Student: The target is an acyl carrier protein from Rhodospirillales: MHTLKRLMNVFSTVLEIDDETTIKNLEYNTIPKWDSVGHMQLIAAIETEFDILMETEQIIDMNCFDMACSILGDHGIDNITRK

The starting design is a 72-residue minibinder: MMSSRSLRRLLEDFRQEFRRYRDQYRRLVERLGTSRDPARTAALTEALAALVSAMAALFQDYIRLRVERESQ

Predicted structure:
């Protein structure tokens, strides 16, 4: 499965959103489900899916889908970069 | 309003405590990965959920403090 699709599925599952366009444009704390609890759940799910452990600063800075892609790239996951 | 030095110290204390929770989380994930007993797996899963909740509380406080610093 394409790495971007895997990440999209993690966001969809944790945040309970099916629309990929919504997920792509979403920001931390702009919907009820992506509050501090949702954020930590999202981090844990990403770490489990990709078998990584994010650095504290990465966890703090991950405020949107594109940033999550960048963080995965920093961990060497298929060199994900947004076009 | 807190002073810049006091706020900076609190943010650093948060980072140190958050790293401690992250270390505990990592150890529990490793133990969960080797667990073959359903009761032990359930207990480890509950401990991970508790750590996630604790980290969420710390994260909320940190973001609030960081936003206050950046607004000065």
């Amino acid at each position: 499965m394409h790495t971007l699709k895997r990440l999209m599925n993690v966001f969809s599952t944790v945040l309970e959103i099916d629309d990929e366009t919504t997920i792509k444009n979403l920001e931390y704390n702009t919907i009820p489900k992506w509050d501090s609890v949702g954020h930590m759940q999202l981090i844990a799910a990403i770490e489990t899916e990709f078998d990584i452990l994010m650095e504290t600063e990465q966890i703090i800075d991950m405020n949107c889908f594109d940033m999550a892609c960048s963080i995965l790239g920093d961990h060497g996951i298929d060199n994900i970069t947004r076009k | 309003m807190m002073s810049s030095r006091s706020l900076r110290r609190l943010l650093e204390d948060f980072r140190q405590e958050f790293r401690r929770y992250r270390d505990q989380y990592r150890r529990l994930v490793e133990r969960l990965g080797t667990s073959r007993d359903p009761a032990r797996t359930a207990a480890l899963t509950e401990a991970l959920a508790a750590l996630v909740s604790a980290m969420a509380a710390l994260f909320q406080d940190y973001i609030r403090l960081r936003v206050e610093r950046e607004s000065q």

Where do they meet?

Tutor: At a mostly helical site, where the target's hydrophobic Met40, Ile59 and Ile60 lie alongside its acidic Glu47, Glu57 and Asp61. Two binder helices face it. All structures and outcomes here are computed, with nothing measured experimentally.

Student: Each step mutates the current lead, the best binder so far. Does Phe59 to Tyr loosen its hold?

Tutor: No, the predicted hold is about the same. On helix 2, Phe59 sits against the target's Tyr28, Ser36, His39, Met40 and Ile60. Tyrosine preserves the ring and all those contacts except Ser36. The lead stays.

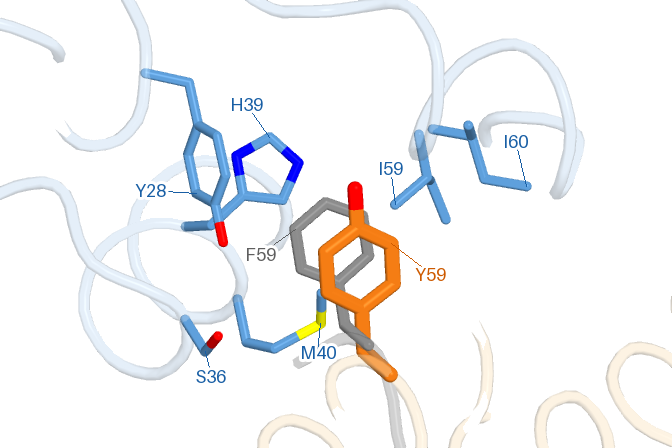
Phe59 to Tyr, with the old side chain gray, the new one orange, and target residues including Tyr28 and Met40 blue. Throughout, dashed lines are the polar contacts of just the one model drawn; the description keeps to bonds found in a majority of the models.

Student: What happens to binding with Ala56 to Ile?

Tutor: Predicted binding stays put, as does the lead. This helix 2 position keeps the target's Ser36 and Val37 and now reaches Met40, but binder Met55 loses Met40, perhaps an even trade.

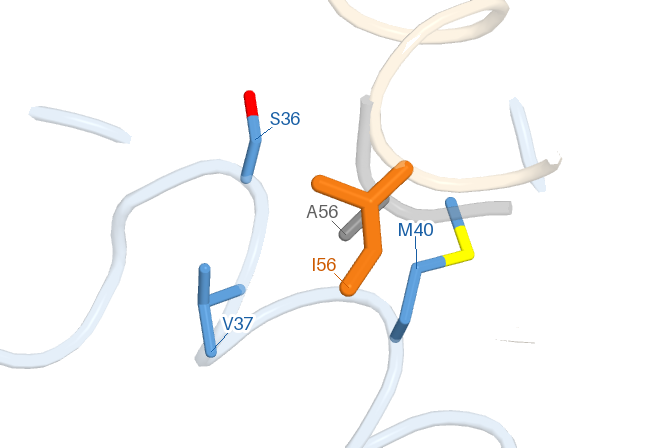
Ala56 to Ile beside target Ser36, Val37 and Met40.

Student: What is the predicted effect of Phe59 to Met?

Tutor: None. Methionine retains only the target's Tyr28 and His39, and the contacts don't explain why that costs so little. The lead is unchanged.

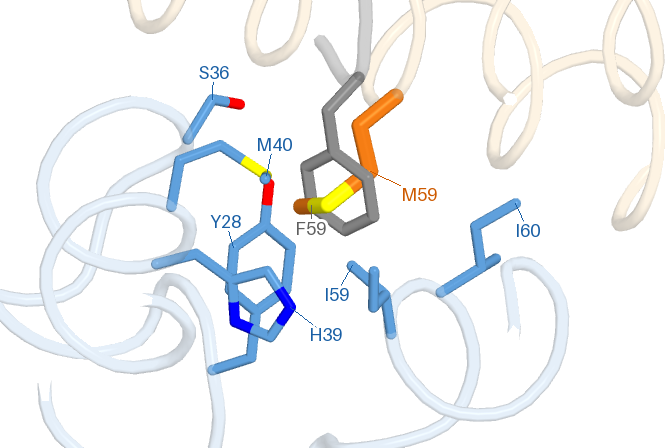
Phe59 to Met near target Tyr28, His39 and Met40.

Student: How do Arg22 to Phe, Phe59 to His and Arg66 to Gln together affect affinity?

Tutor: Predicted affinity decreases, so they are dropped. Binder Arg22, on helix 1, and Arg66, on helix 2, form salt bridges with target Glu47 and Asp61, which neutral replacements cannot do. The variant has no reliable placement, and no single mutation can be blamed.

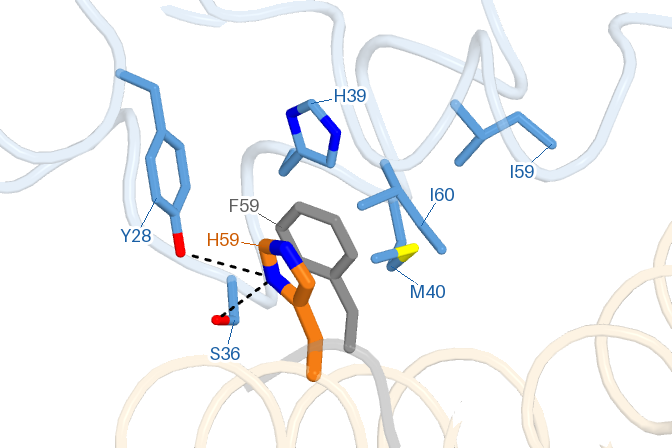
Phe59 to His near target Tyr28, Ser36 and His39.

Student: Does Phe18 to Pro weaken the hold?

Tutor: Yes, the modelled hold is reduced, and the lead stays. Phe18 rests on the target's Met40, Thr56 and Ile59. Proline removes the ring and probably disturbs helix 1, though how this variant docks is uncertain.

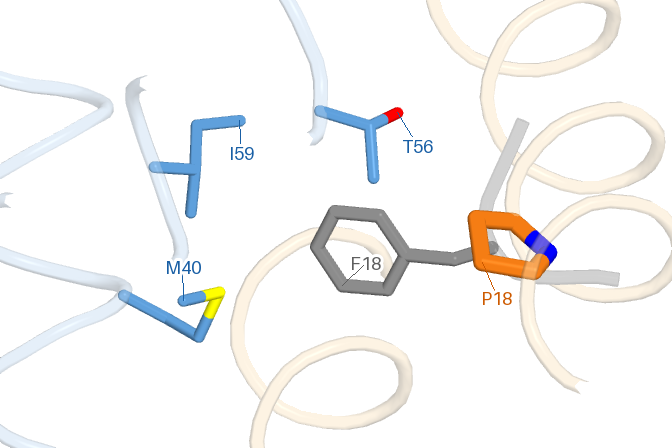
Phe18 to Pro, laid onto the earlier pose, with target Met40, Thr56 and Ile59.

Student: What happens with Arg8 to Glu, Met55 to Ala and Arg64 to Asp?

Tutor: Binding is expected to stay put, so none is kept. Binder positions 8 and 64 make no lasting target contact with either charge, and even alanine at 55, on helix 2, still touches target Met40.

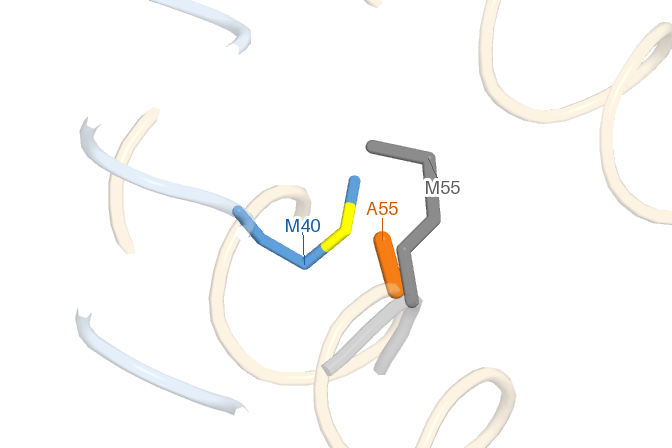
Met55 to Ala beside target Met40.

Student: Briefly, what follows from Ala56 to Val, Phe59 to Ala and Arg66 to Lys?

Tutor: A large predicted decline, and all are discarded. Alanine at 59 may leave a gap over the target's Tyr28 and His39, but with three mutations and no dependable structure, that is only an inference.

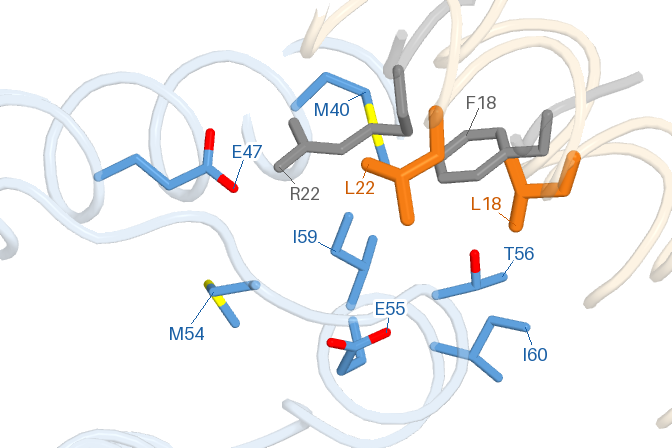
Arg22 to Leu and Phe18 to Leu, from a separate variant, near target Met40, Glu47 and Thr56.



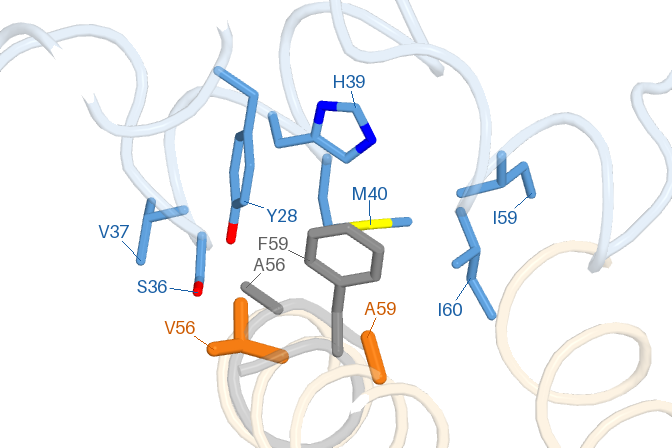
Phe59 to Ala and Ala56 to Val near target Tyr28, Val37 and His39.

Student: And the step just before that one, combining Phe18 to Leu, Arg22 to Leu and Arg66 to Lys: how does it affect affinity?

Tutor: Predicted affinity decreases, and the starting design remains the lead. Leu18 is smaller than the ring it replaces, Lys66 preserves the charge, and Leu22 cannot form a salt bridge with target Glu47. The binder's placement is uncertain, and this step cannot separate the three.

Student: Does Val29 to Arg reduce the hold?

Tutor: No, the predicted hold becomes firmer, making this the current lead. Val29, on helix 1, has no consistent partner. Arginine lies against the target's Glu47 and Leu53, forms a salt bridge with Asp51 and hydrogen-bonds to the Ile52 backbone. Its length and charge seem to suit this acidic edge, although binder Arg66 loses its bridge to target Asp61.

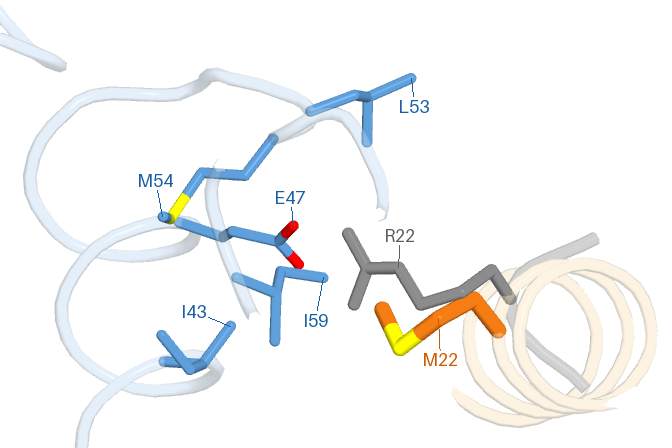
Arg22 to Met, from a separate variant, near target Glu47, Met54 and Ile59.



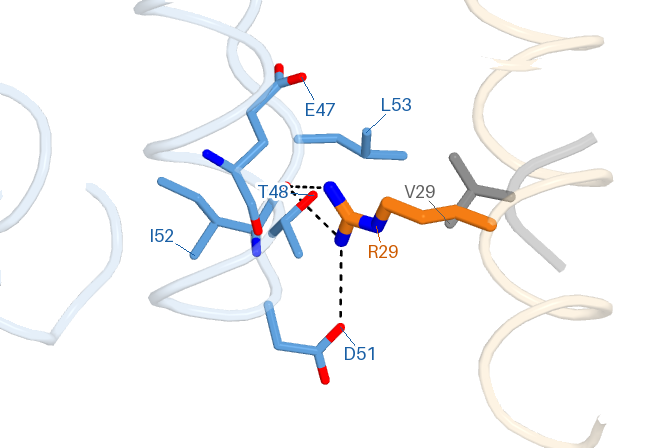
Val29 to Arg near target Glu47, Asp51, Ile52 and Leu53.

Student: What happens in the step preceding it, with Arg22 to Met alone on the starting design?

Tutor: Predicted binding decreases, so Arg22 stays. Arginine pairs with target Glu47 and touches Ile59. Methionine offers length without charge and yields no trustworthy pose, suggesting that the salt bridge matters.

Student: Returning to the current lead, sum up Arg22 to Met, Arg26 to Tyr and Arg29 to Glu.

Tutor: A large predicted decline, so the arginines stay. In the lead, Arg22 also hydrogen-bonds to the target's Met54 backbone, and Arg26 touches its Leu53. The variant cannot be placed reliably. Helix 1 loses three positive charges, and Glu29 may repel target Glu47 and Asp51.

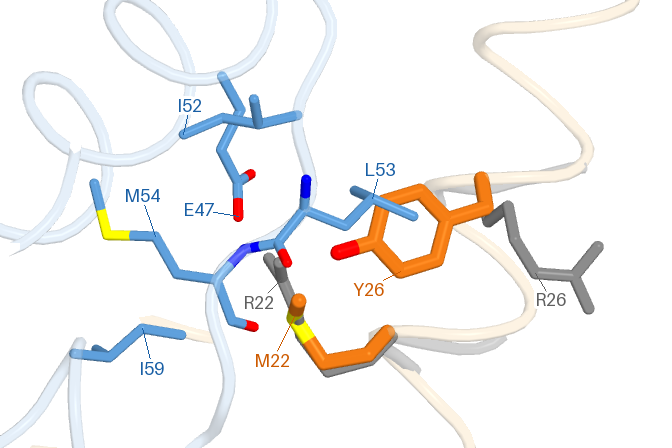
Arg22 to Met and Arg26 to Tyr, laid onto the earlier pose, with target Glu47, Leu53 and Met54.

Student: How does Phe18 to Val affect affinity?

Tutor: Computed affinity decreases, and the lead stays. Valine keeps target Thr56 but loses Met40 and Ile59, while nearby binder residues both gain and lose contacts. It may be too short, or its branching may suit the helix poorly.

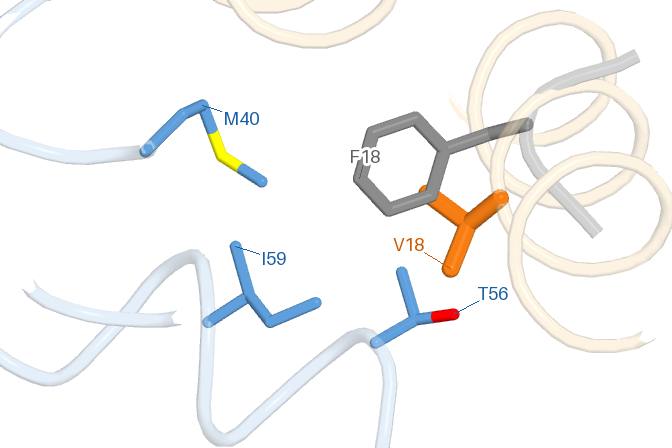
Phe18 to Val with target Met40, Thr56 and Ile59.

Student: Does Phe18 to Leu weaken the hold?

Tutor: No, the predicted hold becomes firmer, and Leu18 joins Arg29 in the current lead. Like valine, it retains only target Thr56, so contacts don't explain the gain. Leucine's stronger preference for helices might contribute.

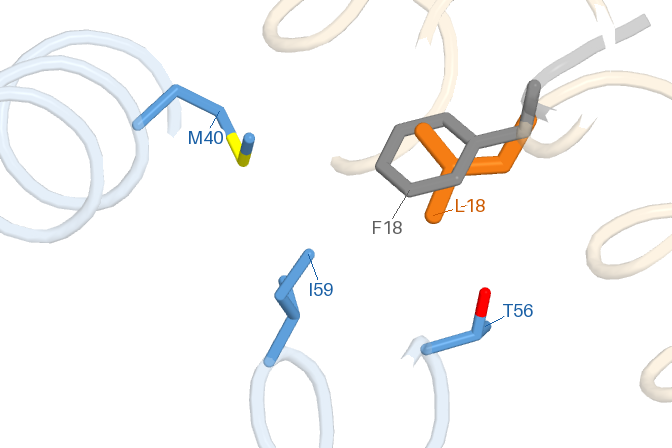
Phe18 to Leu with target Met40, Thr56 and Ile59.

Student: What happens with Val52 to Leu?

Tutor: Modelled binding decreases, so it is not kept. On helix 2, valine touches target Met40 and Gln41, whereas leucine touches only Met40. Binder Arg29 also loses target Glu47, suggesting a shift in fit.

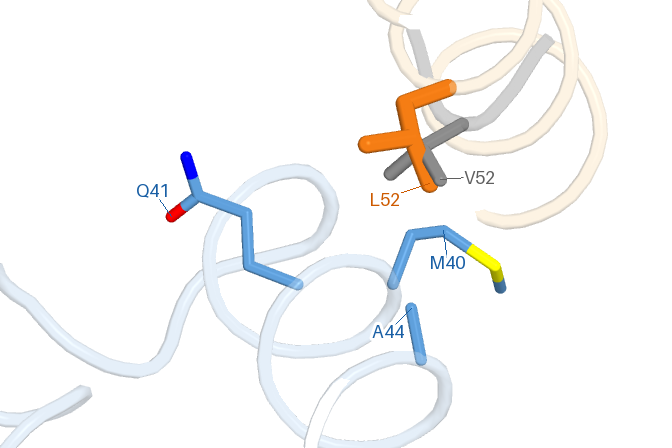
Val52 to Leu near target Met40, Gln41 and Ala44.

Student: What is the predicted effect of Arg15 to Ala?

Tutor: None. This helix 1 position still touches target Thr56 but gives up its salt bridge to Glu57, which appears dispensable. The lead is unchanged.

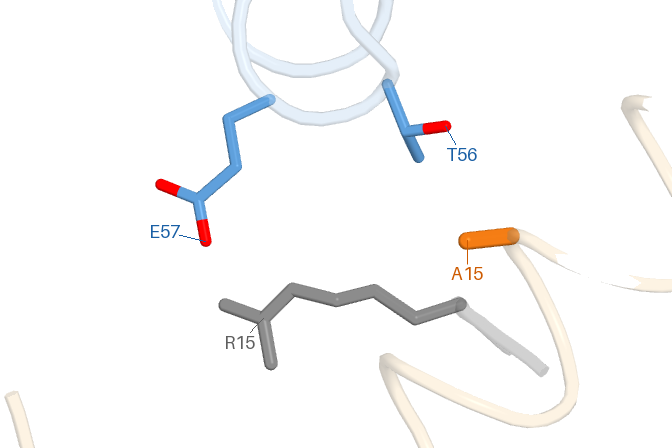
Arg15 to Ala beside target Thr56 and Glu57.

Student: Evaluate the effect of Arg22 to Leu on affinity.

Tutor: Predicted affinity decreases sharply, and Arg22 stays. Its contacts with target Glu47, Met54 and Ile59 vanish, leucine finds no stable partner, and the binder shifts. Arginine probably anchors the pose.

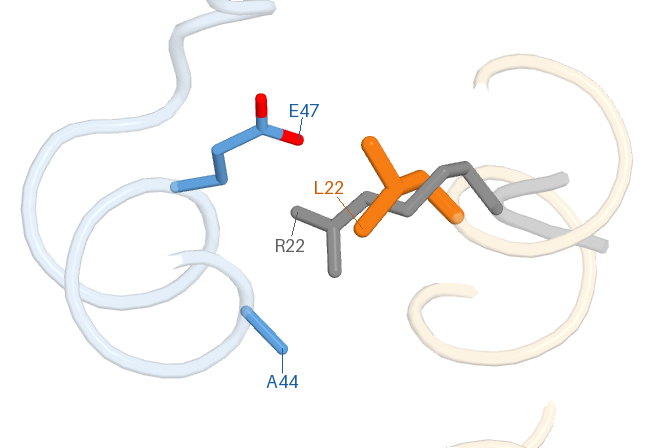
Arg22 to Leu, with the old binder laid onto the new pose, near target Ala44 and Glu47.

Student: Do Arg15 to Ala, Val52 to Leu and Phe59 to His together reduce the hold?

Tutor: No, the predicted hold becomes firmer, and all three enter the current lead. Ala15 keeps target Thr56 and loses Glu57. Leu52 adds target Val37 to Met40 and Gln41. His59 loses target Ile60 but keeps the ring's other contacts and hydrogen-bonds to Ser36. Alone, Ala15 changes little and Leu52 fares worse, while His59 is never isolated, so the credit belongs to the combination.

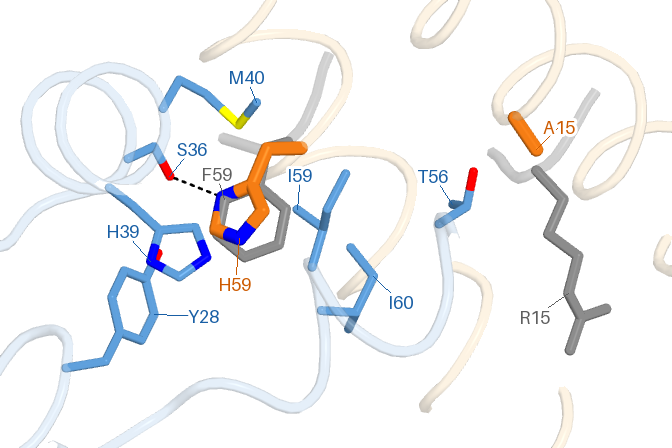
Phe59 to His and Arg15 to Ala near target Tyr28, Ser36, His39 and Thr56.

Student: Which design is best overall?

Tutor: The one with Ala15, Leu18, Arg29, Leu52 and His59, predicted to bind far better than the start, with a confidently modelled interface: MMSSRSLRRLLEDFAQELRRYRDQYRRLRERLGTSRDPARTAALTEALAALLSAMAALHQDYIRLRVERESQ

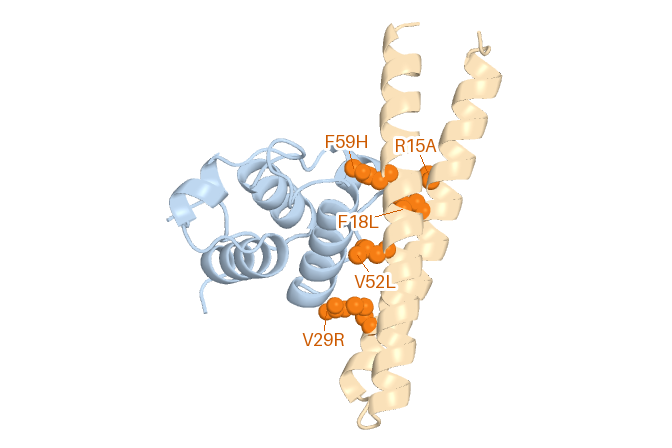
The final complex, with the target pale blue, the binder pale orange and side chains differing from the start as orange spheres.

Student: What does this target want from a binder?

Tutor: On helix 1, the predictions favor arginine at 22, engaging target Glu47 and the Met54 backbone. They also favor arginine at 29 and leucine at 18, although neither shows a steady contact in the final complex.

On helix 2, they favor nonpolar side chains at 52, 55 and 56 around target Val37 and Met40, with Leu52 favored only alongside Ala15 and His59. Position 59 suits a ring or methionine against target Tyr28 and His39. Binder Tyr62 and Arg66 complete the interface at target Glu57, Ile60 and Asp61.

They disfavor hydrophobic replacements at 22, proline or valine at 18, and the combinations that include alanine at 59 or strip positive charge from 22, 26 and 29.